Target, a tRNA-splicing endonuclease subunit Sen15 domain-containing protein from Glomeromycetes: MRTMNVISALEQITPFCEKYPQSATHLSQVYLDLTKAKAWKEVKVIEIEPLQRCVIFGNANTETETQIIVPCSSSESWSIERITLLFSSLQSFLNKPSYKSVTLAITFPDSTVVYYKVHEGIVPPTNNCVG

Starting design, a 77-residue minibinder: NEDEEEIKLVRRLIRRFSAFMIDAKEFVKNKDYKGLRKYYKSFLKSIEKVVGSSGDEELFEAMKALVQKFLDRLLNQ

Predicted complex (target, then binder):
């Protein structure tokens, strides 16, 4: 049972880690937190080529609205310009301008993941400005 | 608990494989194929240690297959 779950996770994540190896740790840590620790049922990794990163679509259960999760490092800086680019790229790429919020999944070296919801046009507190 | 250990195992495997992919691309960029072969063998031994304590031969073979598939794509480009 555990072996099948581990193999399945590796197979799901590895193609994206190959393409974006610098983000592999962040992506894998958030993917595992959502699928194993939080037991989200419908989790899909999506490559957003204009941003050169992956995001995760999912929800805590089938009756919850789909969320867009952005895995990132605690060392990344999120300026107003960068947040604006994130929303414009996602809305254009997904052809869904109705998305008004995303959740940053901020990963730390101690394997902690902090989730912070960001609304379009509102700059989040910059606790990740360690970098 | 069992989910926490599973998460730790997958995280360790992904971290090691991602580092391997970065280094392997550098070996190929430098045309150091003998170095790559030595590195690949060393990498498999490290993965075997990570999964071998669990006694999970199926997982090790799956990891080896993923690594070989990556190398096939890298070397045939």
């Amino acid at each position: 049972m555990r072996t099948m779950n581990v193999i399945s996770a590796l197979e799901q994540i590895t193609p994206f880690c190959e393409k974006y190896p610098q983000s592999a740790t962040h992506l894998s840590q958030v993917y595992l937190d959502l699928t194993k620790a939080k037991a989200w049922k419908e989790v899909k990794v999506i490559e957003i080529e204009p941003l050169q990163r992956c995001v995760i679509f999912g929800n805590a259960n089938t009756e919850t609205e789909t969320q867009i999760i952005v895995p990132c490092s605690s060392s990344e800086s999120w300026s107003i310009e960068r947040i604006t680019l994130l929303f414009s790229s996602l809305q254009s790429f997904l052809n869904k301008p109705s998305y008004k919020s995303v959740t940053l999944a901020i990963t730390f070296p101690d394997s902690t993941v902090v989730y912070y919801k960001v609304h379009e046009g509102i700059v989040p507190p910059t606790n990740n400005c360690v970098g | 608990n069992e989910d926490e250990e599973e998460i730790k195992l997958v995280r360790r495997l992904i971290r090691r494989f991602s580092a391997f992919m970065i280094d392997a691309k550098e070996f190929v960029k430098n045309k150091d194929y003998k170095g790559l072969r030595k590195y690949y063998k060393s990498f498999l031994k490290s993965i075997e240690k990570v999964v071998g304590s669990s006694g999970d031969e199926e997982l090790f073979e799956a990891m080896k297959a993923l690594v070989q598939k990556f190398l096939d794509r890298l070397l045939n480009q």

The site was a mostly helical surface near the target's N-terminus. Target V6, I7, A9, L10, I13 and L32 formed a hydrophobic patch, with target R2, T3 and K36 toward one end and target C17, E18 and P21 toward the other. The binder lay across it with helices 1 and 3.

All structures and binding outcomes here were predicted by computer, and none was measured. Each design was made from, and compared with, the best one so far, called the working design. Residues belong to the binder unless marked as the target's.

## Design 1

With D56H and R73N, predicted affinity fell. D56, in a loop, had hydrogen-bonded to target T3, and R73 in helix 3 had formed a salt bridge with target E18. Neutral asparagine cannot keep that charge pair, a plausible cost, but the variant could not be placed reliably on the target.

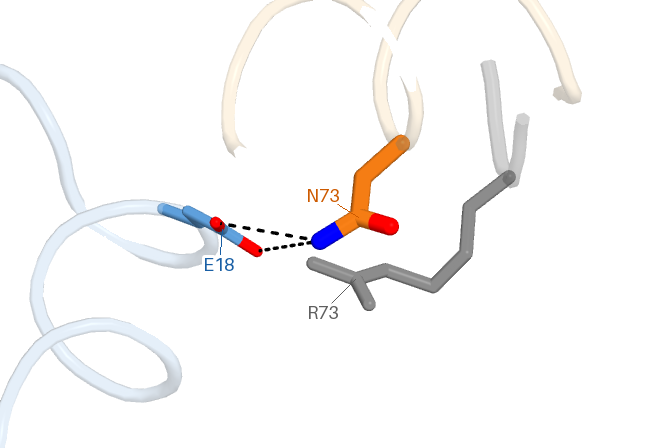
R73N beside target E18, with the old side chain gray, the new one orange and the target blue, as in every close-up. Each close-up shows one of several predicted models, with close polar atoms joined by dashes; a bond that most other predictions lack is treated as absent in the text.

## Design 2

M21L and L59E lowered predicted affinity. M21 in helix 1 had rested against target C17 and E18, and L59 in helix 3 against target V6. The new contacts were uncertain, though a carboxylate would probably be poorly suited to that nonpolar valine.

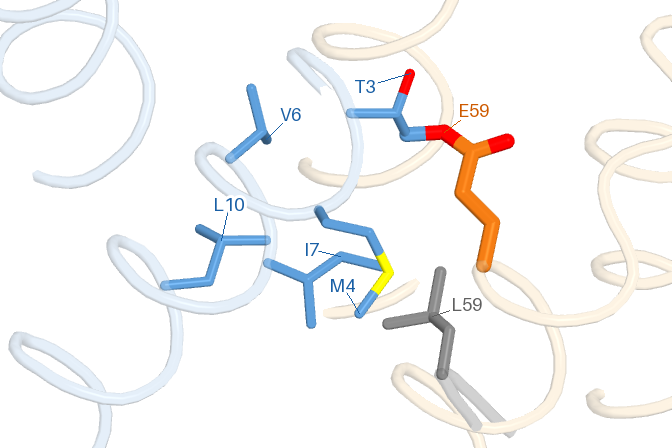
L59E among target T3, V6, I7 and L10.

## Design 3

Predicted affinity dropped with E6H and D56E. E6 in helix 1 had touched target R2 and V6, hydrogen-bonded to the latter's backbone and formed a salt bridge with target K36. Histidine removes the negative charge, and a longer acid at 56 might misalign the bond to target T3. No dependable complex emerged to test either idea.

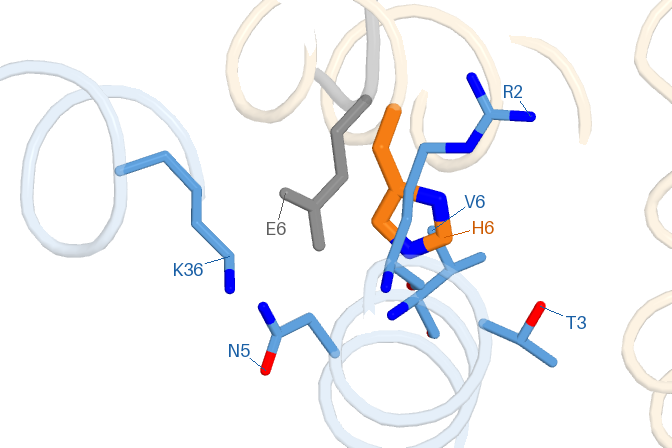
E6H laid onto the earlier design's pose, near target R2, V6 and K36.

## Design 4

Combining L59F and L66T in helix 3 reduced predicted affinity. The leucines had covered target V6 and L10, respectively. Phenylalanine may have crowded the first spot while threonine offered too little nonpolar surface at the second, but the binding geometry was unresolved.

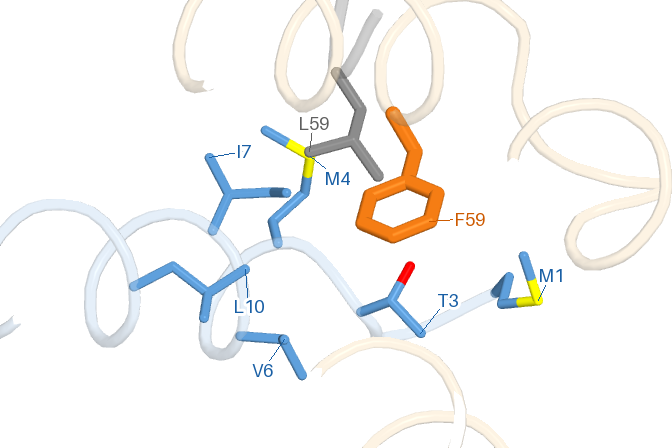
L59F with target T3, V6, I7 and L10.

## Design 5

L13K and R73M sent predicted affinity sharply down. The first put a charge where helix 1 had met hydrophobic target L10, and the second removed the charge paired with target E18. Either mismatch could have contributed, and the new side chains could not be located with confidence.

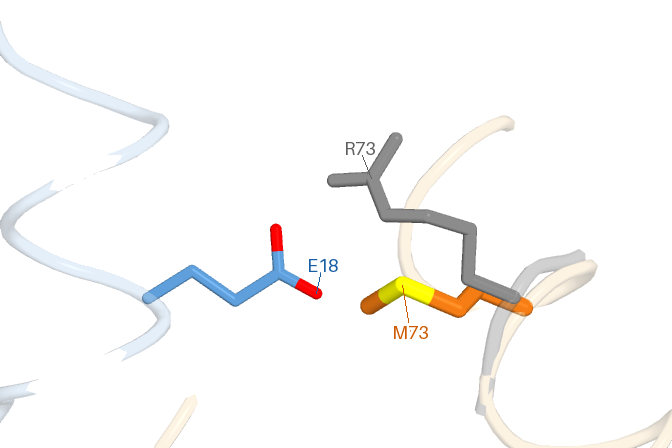
R73M superimposed on the earlier design's pose, beside target E18.

## Design 6

V10N with E58R brought a fall in predicted affinity. V10 in helix 1 had nestled among target V6, A9 and L32, while E58 in helix 3 lay against target T3 and I7. Asparagine would likely lack hydrogen-bond partners in valine's nonpolar niche, although the modelled complex was too uncertain to show this.

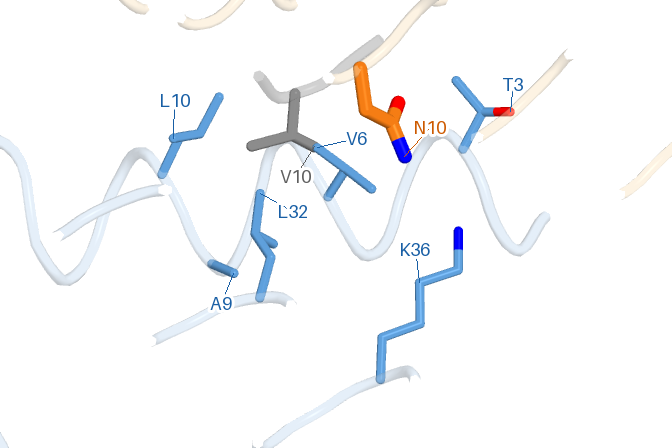
V10N among target V6, A9, L10 and L32.

## Design 7

After S18I and E58W, predicted affinity declined. S18 in helix 1 had only grazed target C17, P21 and A24. Both substitutions added hydrophobic bulk, perhaps more than would fit there or beside target T3 and I7, but no trustworthy arrangement was available to explain the loss.

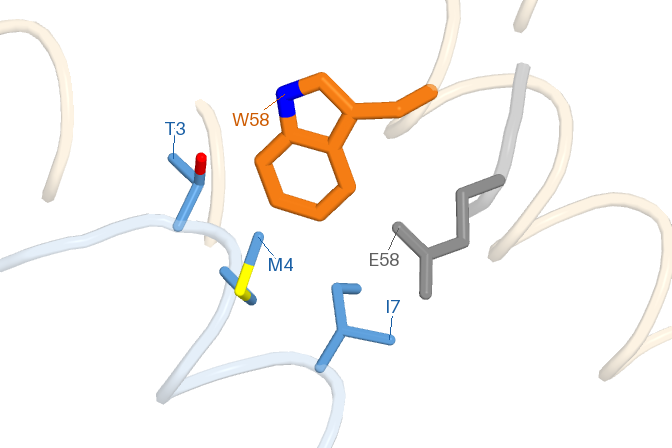
E58W beside target T3, M4 and I7.

## Design 8

R11I and L59V raised predicted affinity greatly. R11 in helix 1 had hydrogen-bonded to target S111, whereas I11 packed against target S28, Q29 and L32. V59 kept leucine's contact with target V6. Elsewhere, I14 reached target A24, S18 and M21 met target P21, and E58 lost target I7.

Trading a flexible, charged side chain for compact nonpolar packing may have seated helix 1 better, though the two substitutions were not tested apart. Both were carried into the new working design.

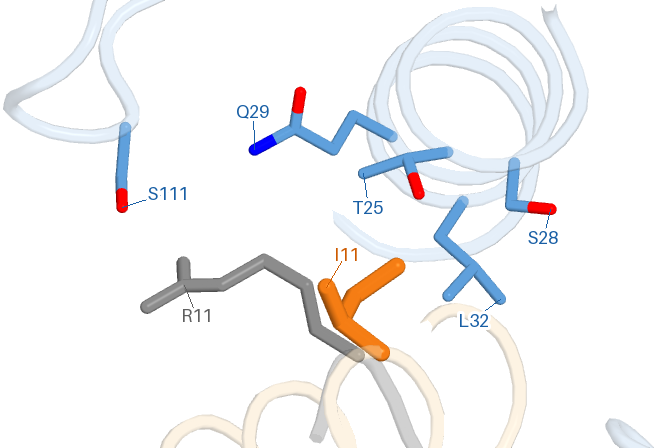
R11I with target S28, Q29, L32 and S111.

## Design 9

Predicted affinity fell steeply with S18M and R73N. Serine had sat against target P21, where methionine may have been too large, and asparagine gave up the charge facing target E18. The resulting pose was unreliable. Like designs 1 and 5, this pointed to a useful salt bridge without isolating it.

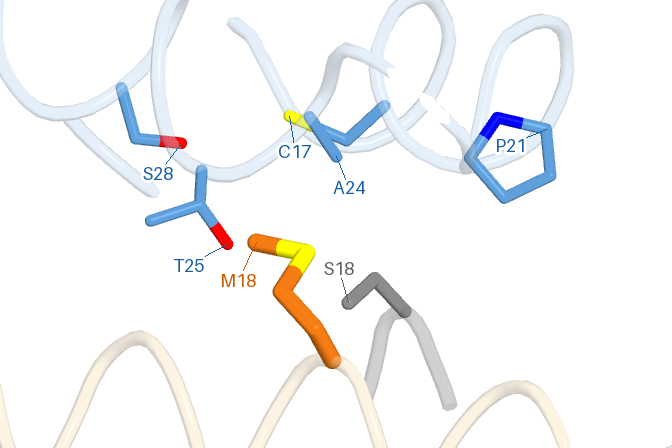
S18M near target C17, P21, A24 and T25.

## Design 10

E2K and E6D left predicted affinity about level, and neither was kept. Both glutamates, early in helix 1, had touched target R2. K2 made no consistent contact, and the shorter D6 retained only target V6. The contacts with target R2 therefore seemed to contribute little.

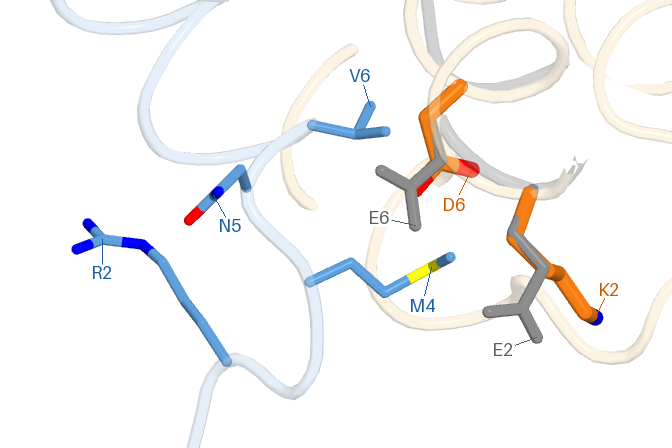
E6D and E2K near target R2, N5 and V6.

## Design 11

With E58P and A62I, predicted affinity went down. Position 58 still touched target T3 and position 62 still touched target I7, so the contacts did not explain the result. Proline lacks a backbone amide hydrogen and may have disturbed helix 3.

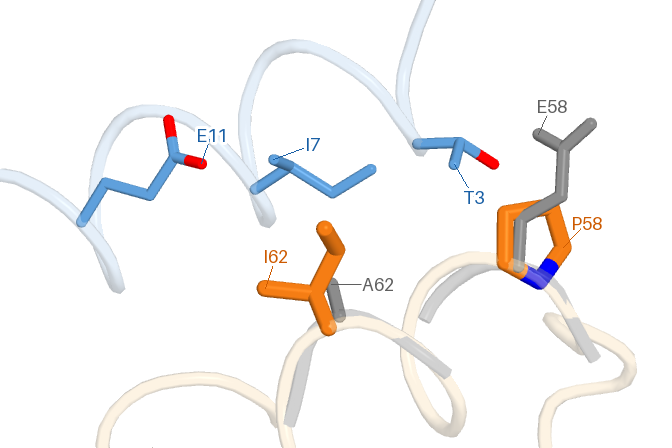
E58P and A62I beside target T3, I7 and E11.

## Design 12

E6R and I22V produced a large fall in predicted affinity. R6 kept target V6 but lost target R2, while shortening residue 22 in helix 1 kept target P21 but lost target Q22. The surrounding packing shifted too: despite gains at target I7, L10 and E11, L9 lost target V6, V10 lost target A9, and I11 lost target S28.

Since design 10 had tolerated losing target R2, likelier causes were a positive charge near that arginine, weaker packing at 22, or both.

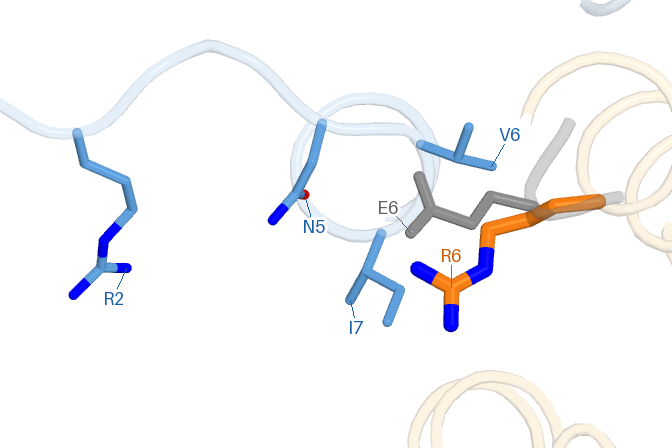
E6R with target R2, N5, V6 and I7.

## Design 13

Predicted affinity dropped far under I14V and F70L. I14 in helix 1 had spanned target L10, C17 and A24, but V14 reached only target A24 and S28. L70 in helix 3 preserved the contact with target E18. F17 gained target C17 and E18 as M21 lost target C17. Valine may have underfilled the middle of the interface, although losing the ring at 70 could also have mattered.

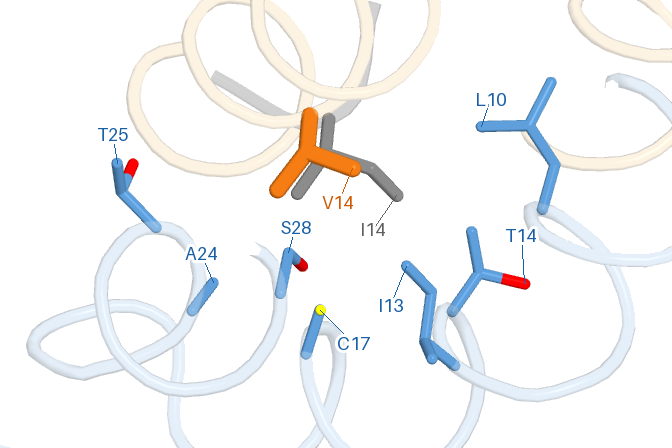
I14V among target L10, C17, A24 and S28.

## Design 14

I14L and I22L cut predicted affinity sharply. L14 met target L10, I13 and S28, giving up target C17 and A24, and L22 held target P21 but not Q22. I11 also lost target S28, and M21 lost target P21. Leucine and isoleucine are the same size, so branching appeared to matter at one or both positions.

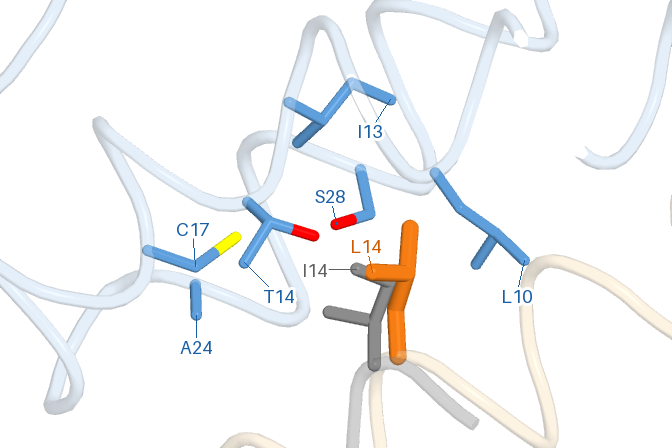
I14L among target L10, I13, C17 and S28.

## Design 15

With I7V and A62Y, predicted affinity rose. V7 in helix 1 kept isoleucine's contacts with target L32 and K36. Where A62 had touched only target I7, tyrosine extended across target I7, L10 and E11. F17 shifted from target T14 to E18, and L66 picked up target T14. S18 lost target P21, and K25 lost its hydrogen bond to the backbone of target E18.

A broad ring with a polar tip suits a hydrophobic surface bordered by an acid, making tyrosine a plausible but unproven source of the gain. Both substitutions entered the working design.

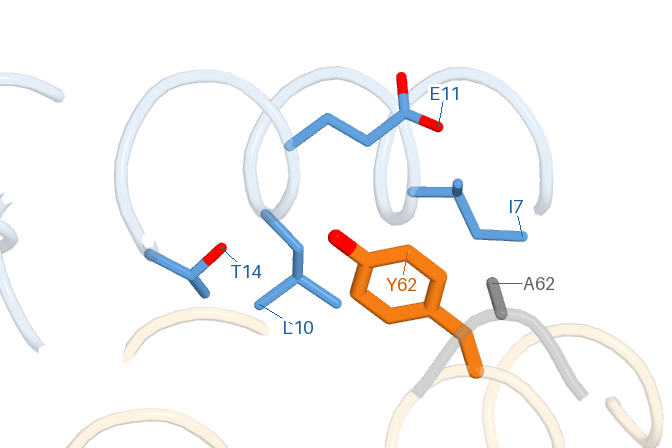
A62Y beside target I7, L10, E11 and T14.

## Design 16

V10S and E58R drove predicted affinity far lower. V10 had fitted against target V6, A9, L10 and L32, all of which serine merely brushed. E58 had rested on target T3, while arginine only skimmed target T3 and I7. I14 also lost target C17, and M63 lost target L10. As in design 6, a polar residue at 10 looked unsuitable, but both designs included E58R, so the cause remained ambiguous.

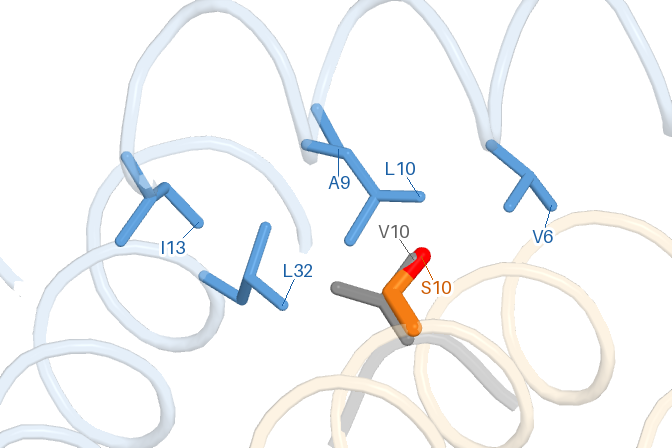
V10S among target V6, A9, L10 and L32.

## Design 17

Predicted affinity fell with S18T and E58N. In the working design, S18 hydrogen-bonded to target T25; threonine instead leaned on target P21. N58 stayed against target T3. M21 and I22 both lost target P21, and I22 lost target Q22, suggesting that the extra methyl group displaced its neighbours.

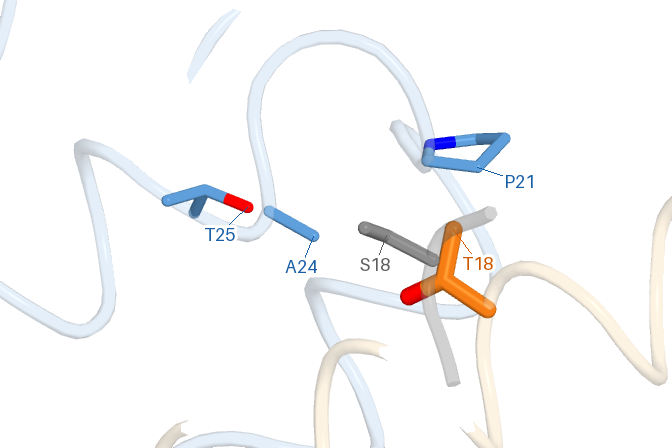
S18T near target P21, A24 and T25.

## Design 18

D3E and M21V lifted predicted affinity, and both were kept. D3 in helix 1 had made no lasting contact, whereas the longer glutamate reached target K36, a complementary charge, though no salt bridge was seen. V21 retained methionine's contacts with target E18 and P21, while S18 regained target P21 and F70 met target E18. Extra reach at 3, a more compact fit at 21, or both may have helped.

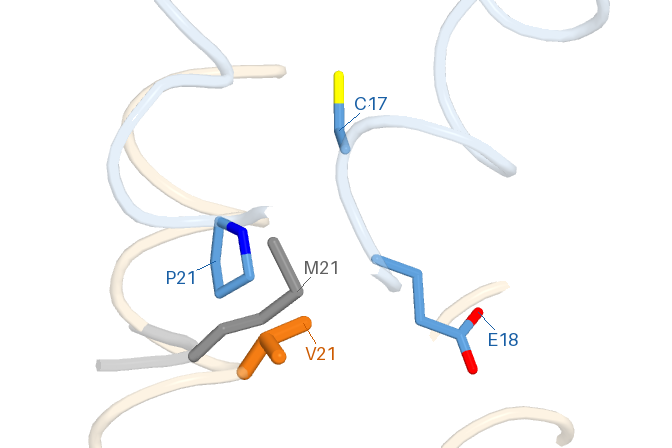
M21V beside target C17, E18 and P21.

## The resulting binder

Design 18 was the best overall, with predicted affinity far above the start. It carried D3E, I7V, R11I, M21V, L59V and A62Y, and its interface was modelled with confidence.

Final sequence: NEEEEEVKLVIRLIRRFSAFVIDAKEFVKNKDYKGLRKYYKSFLKSIEKVVGSSGDEEVFEYMKALVQKFLDRLLNQ

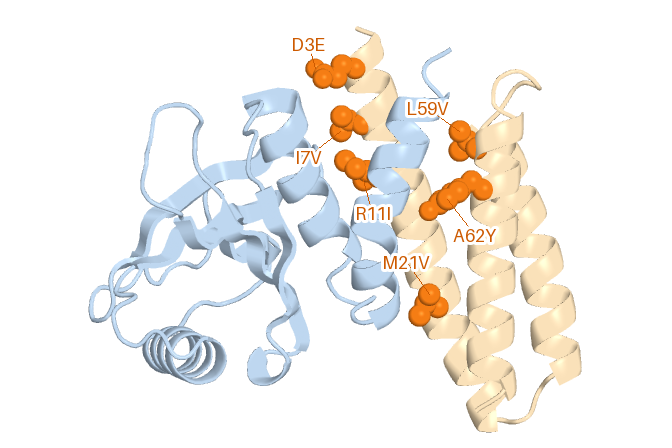
The whole final complex, with the target pale blue, the binder pale orange and side chains that differ from the start as orange spheres.

## What the target favored

Substitutions always came in pairs, so preferences at single positions remained inferences. The predictions favored a continuous nonpolar face on helix 1: V7, V10 and I11 around target L32, L13 on target L10, and I14 spanning target L10, I13, C17, A24 and S28. Near target P21, they favored a small serine at 18 with branched V21 and I22.

On helix 3, they favored compact V59 against target V6, aromatic Y62 across target I7, L10 and E11, and hydrophobic M63, L66 and F70 along target L10, T14 and E18. Charges fitted best at the margins, with E3 by target K36, either acid at 6, E58 by target T3, and R73 paired with target E18.

The predictions argued against polar or charged residues at 10, 13, 59 and 66, larger side chains at 18, reshaping the isoleucines at 14 and 22, removing the acid at 6, and replacing E58 or R73. Overall, they favored a closely fitted hydrophobic centre with complementary charges at its ends.